Side chains at the interface of a minibinder and a lyase

The target is a lactoylglutathione lyase-like lyase from Pseudomonadota.

Target sequence: MTSPNAVHHIAISTADMKSQIAFFTDVLGMSLTGLFWMHGVPNAWHAFLAMGDASFSFVFIPGNEEKETVMGHTHAGTGAGSSAPGTMQHIAFNVDTMEDLLNMRDRIRSRGVPVFGPLDHGLCHSIYFAGPEHLTLEVATNDCVEHPLDSEGTWIDQDVVDLAGISPEELEQFVHPADFNGQNGAVRQPEYDATKPHLGYPKEAYPIMLKMPDSEFKTRPEDREPPGLTQPK

Starting minibinder, 79 residues: SFDYLSDEEYEEIKEAFIEKFEELGIDTAGQPVHLYFLHFLYWAKGRGNPLEVSDEEMEEFIEKYVLPHAKEVEERRKR

The two are predicted to dock like this:
Amino acid sequence: MTSPNAVHHIAISTADMKSQIAFFTDVLGMSLTGLFWMHGVPNAWHAFLAMGDASFSFVFIPGNEEKETVMGHTHAGTGAGSSAPGTMQHIAFNVDTMEDLLNMRDRIRSRGVPVFGPLDHGLCHSIYFAGPEHLTLEVATNDCVEHPLDSEGTWIDQDVVDLAGISPEELEQFVHPADFNGQNGAVRQPEYDATKPHLGYPKEAYPIMLKMPDSEFKTRPEDREPPGLTQPK
Amino acid sequence: SFDYLSDEEYEEIKEAFIEKFEELGIDTAGQPVHLYFLHFLYWAKGRGNPLEVSDEEMEEFIEKYVLPHAKEVEERRKR
């Protein structure tokens, strides 16, 4: 099956990197594993925090400090809140057991952060709290769940399927997506269409970059080296 | 492919390109300079040899292809 098998990292904008690092390390117990300059974007930098085999990342781009938080638009504020389509409504970190969830609640509270929960959602148990810059955060576990999420339709409500305008054929395709079994050679780049979703690259560069062969995206050896390895003595 | 450029030649062109931004008074903070440079190399390759691009040609590239996006980035900062 050709599909993603895990989250590699999630990147969140910040205007206050130190506060975010301090919160994720001290309050949540995630270790700082990277803090360095973004290559090719002057004065931009990012941090990586360990989250099991994945990373949670914070990115500072010059201009972030001029942005405002607008509840109901840029931020949902709660797991039930409204926000602009395509924004991150909230994020839920995983723990393995109910005991781990309660220990996380205690850890977070011990650092002065109020925590709601645990709440039994049927498919998981969750606790909720706020992070710096009004992040809506959750920790959840699948432990002590009688009816987990599955591929058998346990948590698929036909009334909601109808509301979403999903046909029976489409539903089958969504639950059991077709595989990509590969073929000899790379698939050609689709034709560029500016009326469809696309990356926010420079307007005239983007179509050109889409046609570049892989060899033209060459990085230099120094761009691949950690920051401490390029300082001679 | 840019394999026709040694690492030294590549770095020299990159430094000259970045210095041109400063000479033109263009604030690069938060700008995708790596994308501008990649586009420049592709553009220059189509016109011959990037090592032979004049200062005037480089400035022309920046004015035509870089400045419109750079202004858009600056405008987005204020929203």

All structures and effects on binding described here are computed predictions, not measurements.

The starting sequence is our reference until a favored design replaces it. We begin with H34->Y in binder helix 2, where the histidine rests against target G40 and hydrogen-bonds to its backbone. The calculation disfavors the mutation and cannot place the binder reliably. Tyrosine may be too large so near the target's main chain.

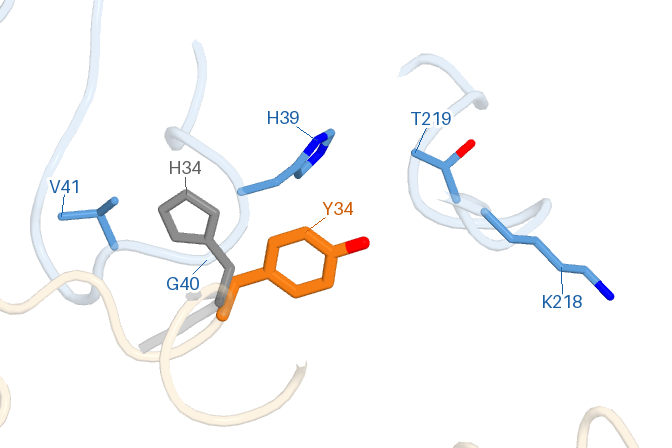
H34->Y overlaid on the reference pose near target H39, G40 and V41, with the old side chain gray, the new one orange and target residues blue. Each close-up shows one of several predicted models, with close polar atoms joined by dashes; the discussion ignores those that don't recur across predictions.

V73->I enlarges a helix 3 residue that has no lasting contact with the target. The calculation is indifferent, and valine stays. Isoleucine makes no stable contact either, which probably explains why.

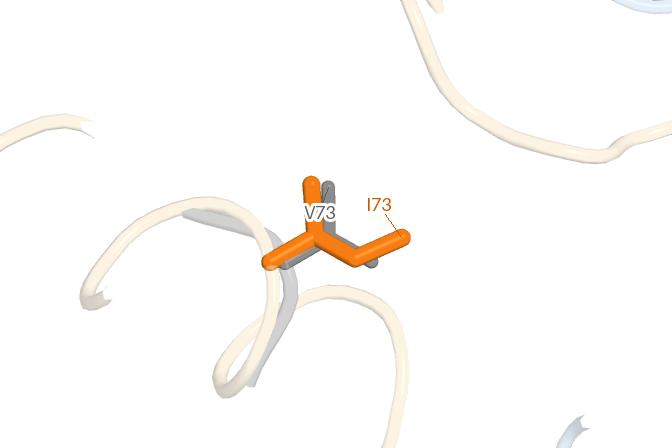
V73->I, with no target residue near enough to draw.

Next, G30->S is paired with L35->F. The loop glycine shares a backbone hydrogen bond with target P42, while the leucine lies against target Y201, P202 and M209. This pair is disfavored, and its docking is uncertain. Serine might restrict the loop, or phenylalanine might crowd the leucine's site.

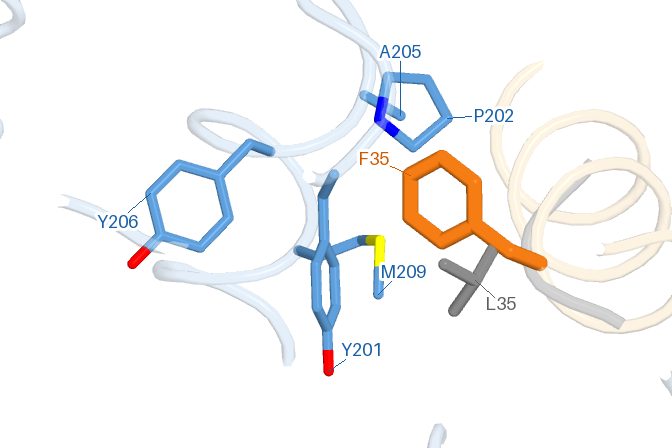
L35->F overlaid on the reference pose beside target Y201, P202 and M209.

F2->S and Y42->F alter two aromatic residues, the first touching target E216 and the second target I208 and M212. The calculation disfavors the design. With no dependable complex to inspect, we cannot tell whether the missing ring or the missing hydroxyl matters more.

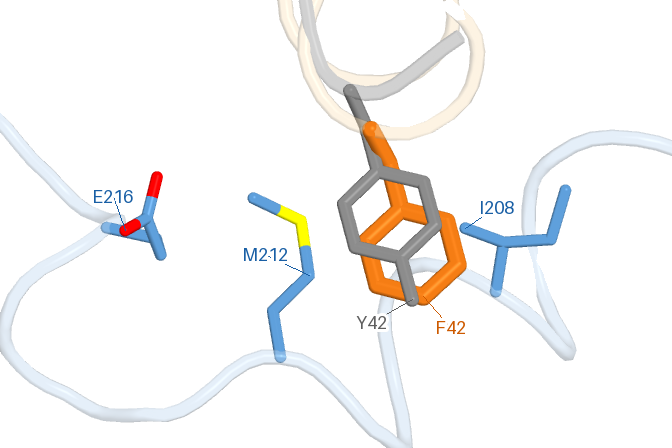
Y42->F with target I208, M212 and E216.

In helix 3, H69->W replaces a histidine that leans on target P202. The outcome is essentially unchanged, so the reference stands. Tryptophan reaches target Y201 and K203 as well as P202, a reminder that broader contact need not improve predicted binding.

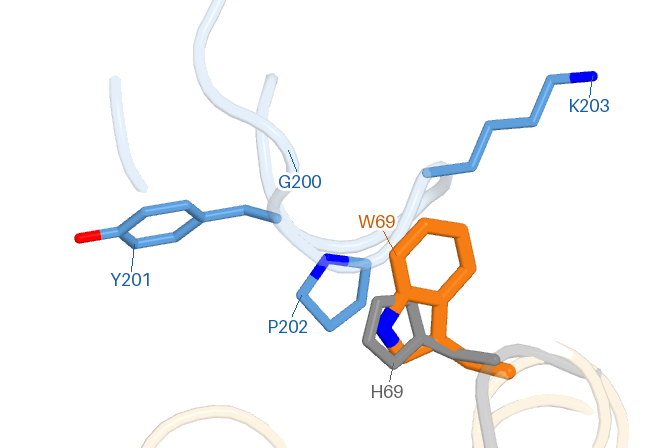
H69->W beside target Y201, P202 and K203.

H34->D and H39->V both fall in helix 2, where binder H34 meets target G40 and binder H39 meets target A205. The design is favored and becomes the reference. D34 keeps the backbone pairing with G40, and V39 settles against target I208, M209 and M212. Binder L35 and Y42 also gain contacts, although some are lost, including that of L35 with target P202. Valine plausibly suits this nonpolar patch better than histidine, but neither mutation is tested alone.

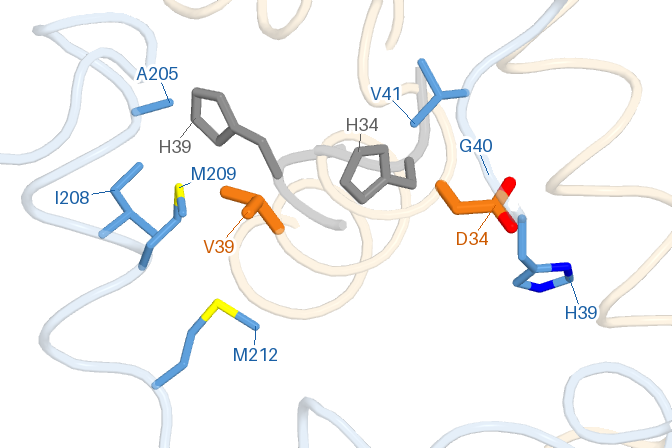
H34->D and H39->V with target G40, A205, I208, M209 and M212.

A29->F and V33->F introduce two rings. The alanine touches target P62, and the valine touches target P42 while pairing with the backbone of G40. The calculation disfavors the combination and finds no convincing arrangement. This close approach to the target's loops may leave little room for bulk.

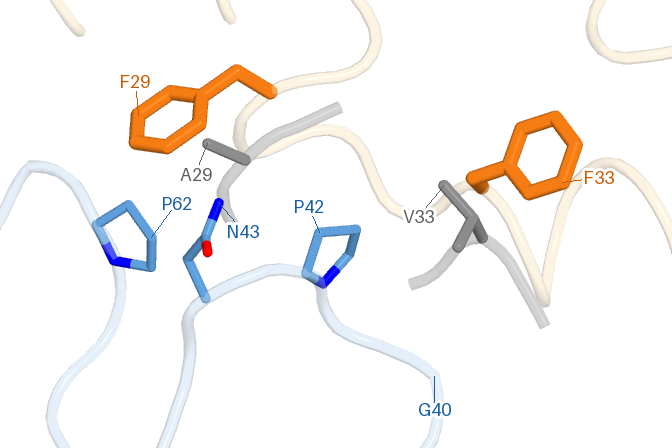
A29->F and V33->F near target G40, P42, N43 and P62.

V39->W changes the valine lying against target I208, M209 and M212. It is disfavored, with no trustworthy placement of the binder. Taken with histidine and valine, this suggests that the site prefers a side chain that is compact as well as nonpolar.

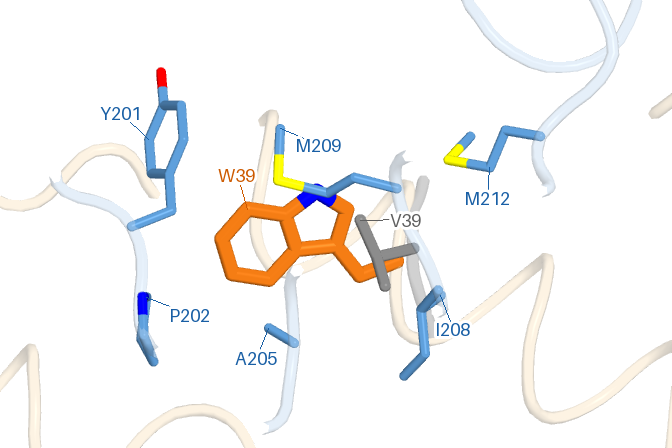
V39->W among target A205, I208, M209 and M212.

V66->L lengthens a helix 3 side chain with no consistent target contact. The calculation favors it, and L66 joins the reference. Leucine just grazes target P202 and A205. Its extra reach may fill a gap at the edge of the interface or improve the binder's own packing.

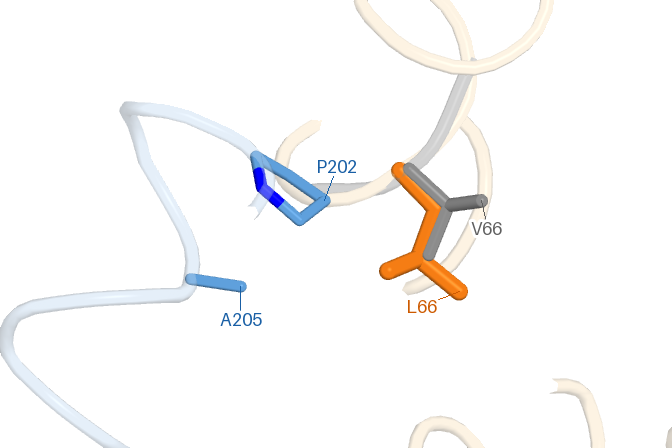
V66->L with target P202 and A205.

Now consider L35->I with Y65->F. The leucine contacts target Y201, M209 and F217, and the tyrosine contacts target E204, A205 and I208. The pair is strongly disfavored. F65 keeps the same neighbors, while I35 loses F217. Branching nearer the backbone may spoil the fit at position 35, although the lost hydroxyl could also contribute.

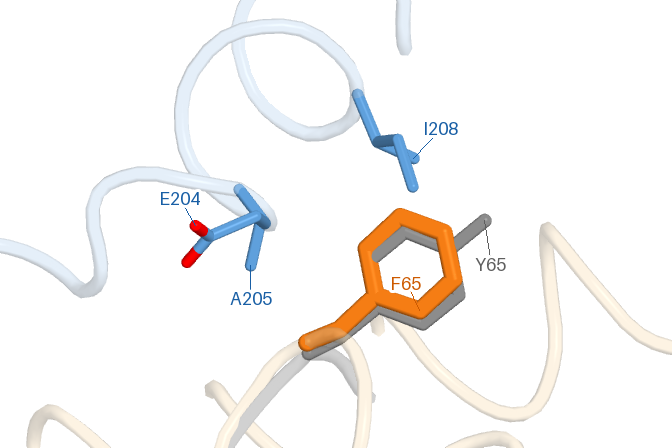
Y65->F against target E204, A205 and I208.

L5->I and F40->Y change two binder residues that do not regularly touch the target. The calculation favors the design, and both are carried forward. Neither new residue makes a stable contact. Elsewhere, binder S1 and Y4 gain hydrogen bonds to target K218 and E216, respectively, while helix 2 loses some packing. Any benefit seems indirect, and the contacts do not establish its source.

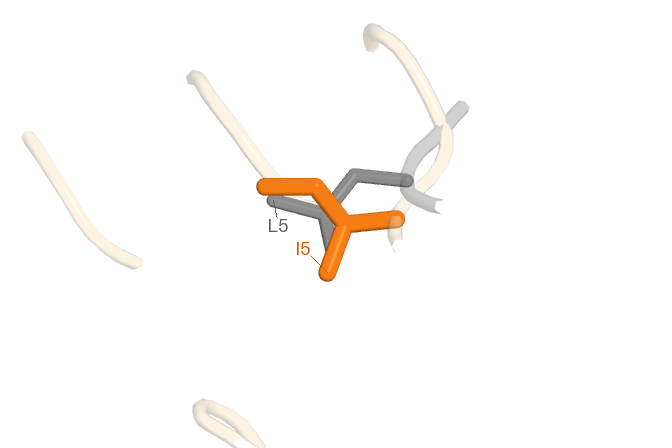
L5->I, with no target residue within drawing range.

S1->T, Y4->F and G30->L each alter a hydrogen-bonding residue, with target partners K218, E216 and P42, respectively. This design is heavily disfavored, and its binding mode is unresolved. Phenylalanine lacks the tyrosine's hydrogen-bonding group. Both designs that replace G30 fare poorly, hinting that the loop needs glycine, but both carry other mutations.

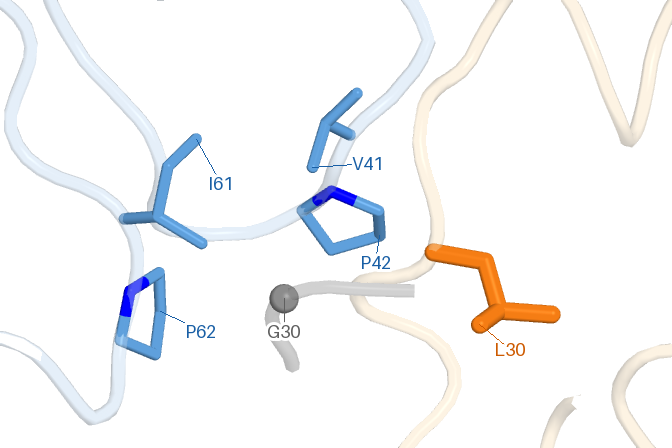
G30->L overlaid on the reference pose near target V41, P42, I61 and P62.

Another design combines E12->L, D34->H and H69->K. E12 has no regular partner, D34 pairs with target G40 near the like-charged D223, and H69 touches target Y201 and P202. The calculation strongly disfavors it. L12 stays out of contact, H34 retains the backbone pairing, and K69 keeps P202 while trading Y201 for a hydrogen bond to the target G200 backbone. These contacts do not explain so large a drop, though it fits a preference for a small residue at 34.

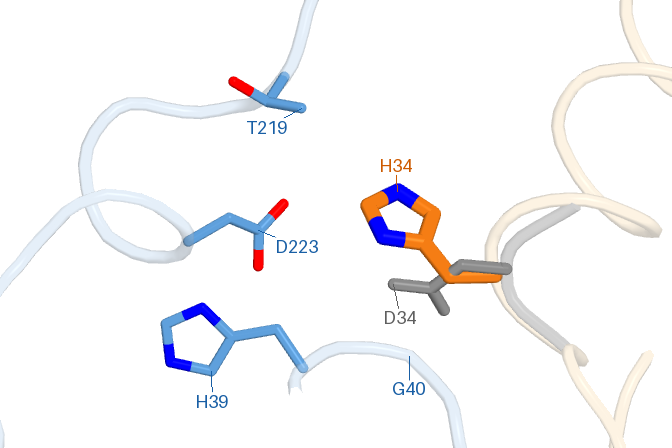
D34->H near target H39, G40, T219 and D223.

E11->K reverses a helix 1 charge that forms a salt bridge with target R220 but sits near target E222. The reversal is disfavored. Lysine finds no lasting partner, and contacts around the binder's N-terminus rearrange. Losing the attraction to R220 probably outweighs both the relief from E222 and a new bridge between binder K14 and target D223.

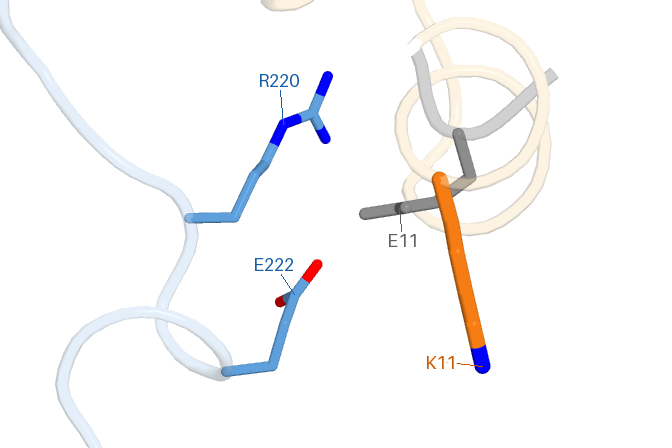
E11->K with target R220 and E222.

F2->H, F21->M and R77->N are spread along the binder. F2 rests on target E216 and K218, F21 has no persistent contact, and R77 lies against target P62 and G63. The calculation favors this set, making it the reference. H2 hydrogen-bonds to the K218 backbone, and it both packs against target R220 and bonds to it through its own backbone. N77 hydrogen-bonds to target K67, while M21 remains out of contact. The new polar interactions may help, but their shares cannot be separated.

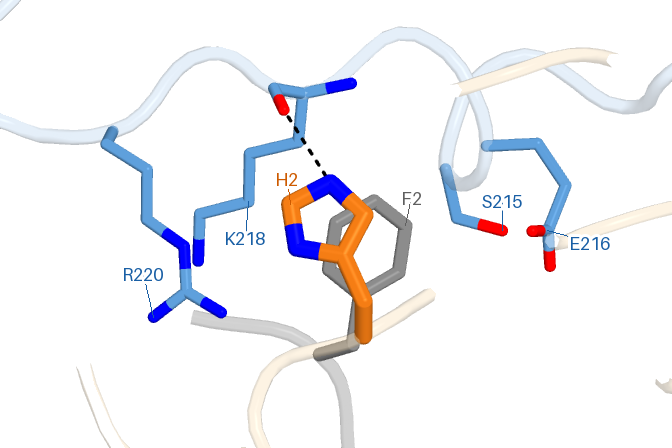
F2->H with target S215, E216, K218 and R220.

T28->A and P32->W modify the loop before helix 2. The threonine only brushes target P42, and the proline lightly meets target G40, V41 and Y201. The result is strongly disfavored. A28 has no stable contact, W32 lies against target Y201 and P202, and binder S1 and H2 lose hydrogen bonds. Replacing a rigid proline with a large ring may change how the binder sits.

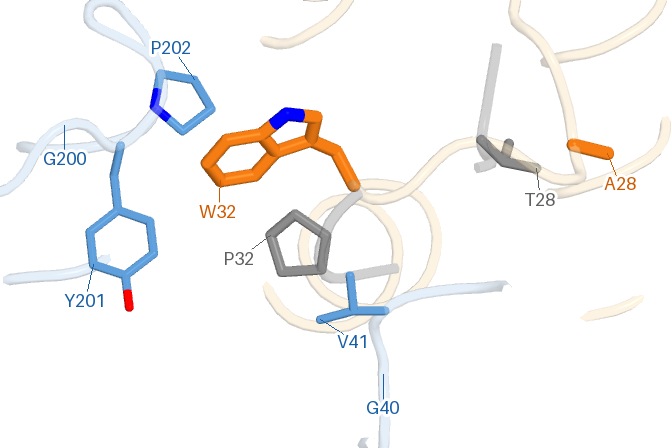
P32->W and T28->A near target G40, V41, Y201 and P202.

S6->E accompanies Y42->I. The serine skims target R220, whereas the tyrosine spans target I208, M212, P213 and E216. The calculation disfavors the pair by a wide margin. E6 has no steady partner, I42 keeps only M212 and E216, and the binder shifts, losing N-terminal hydrogen bonds. Isoleucine probably cannot cover the same surface as tyrosine, though E6 may share the blame.

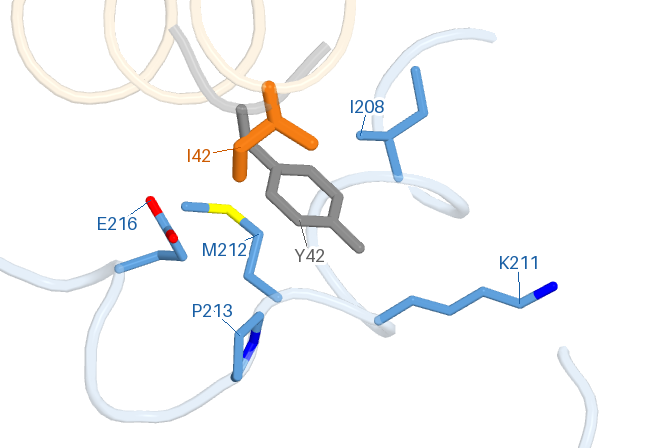
Y42->I with target I208, M212, P213 and E216.

The best design overall carries F2->H, L5->I, F21->M, H34->D, H39->V, F40->Y, V66->L and R77->N. The calculation strongly favors it over the start and predicts its interface with confidence.

Final sequence: SHDYISDEEYEEIKEAFIEKMEELGIDTAGQPVDLYFLVYLYWAKGRGNPLEVSDEEMEEFIEKYLLPHAKEVEERNKR

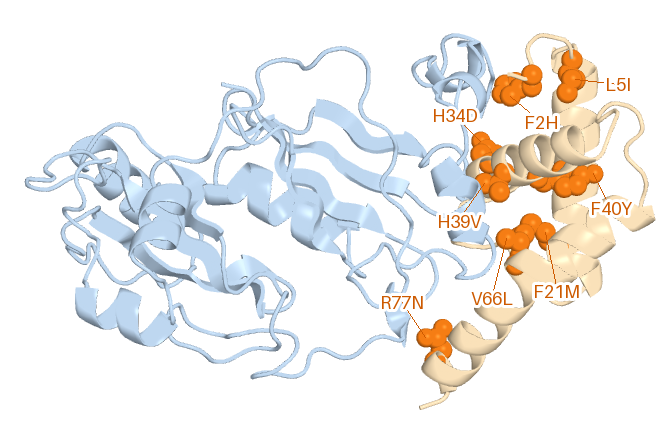
The final complex, with the target pale blue, the binder pale orange and side chains that differ from the start as orange spheres.

Against this target, the predictions favor a closely fitted nonpolar face on binder helix 2. That means leucine at 35 against target Y201, M209 and F217, a compact valine at 39 against I208, M209 and M212, and tyrosine at 42 across I208, M212, P213 and E216. Binder Y65 and L66 border this patch. Binder G30, V33 and D34 pair with the target backbone at P42 and G40, where modest side chains appear to fit best.

Around this core, the predictions favor polar partners: binder H2 and acidic D3, D7 and E11 toward the target's K218 and R220, binder K45 opposite target E216, and binder N77 beside target K67. They disfavor tyrosine at binder position 34, tryptophan at 39 and lysine at 11. With less certainty, because the mutations come in groups, they also argue against replacing G30, adding large rings at 29, 32 or 33, reshaping L35, or giving up the tyrosines at 42 and 65.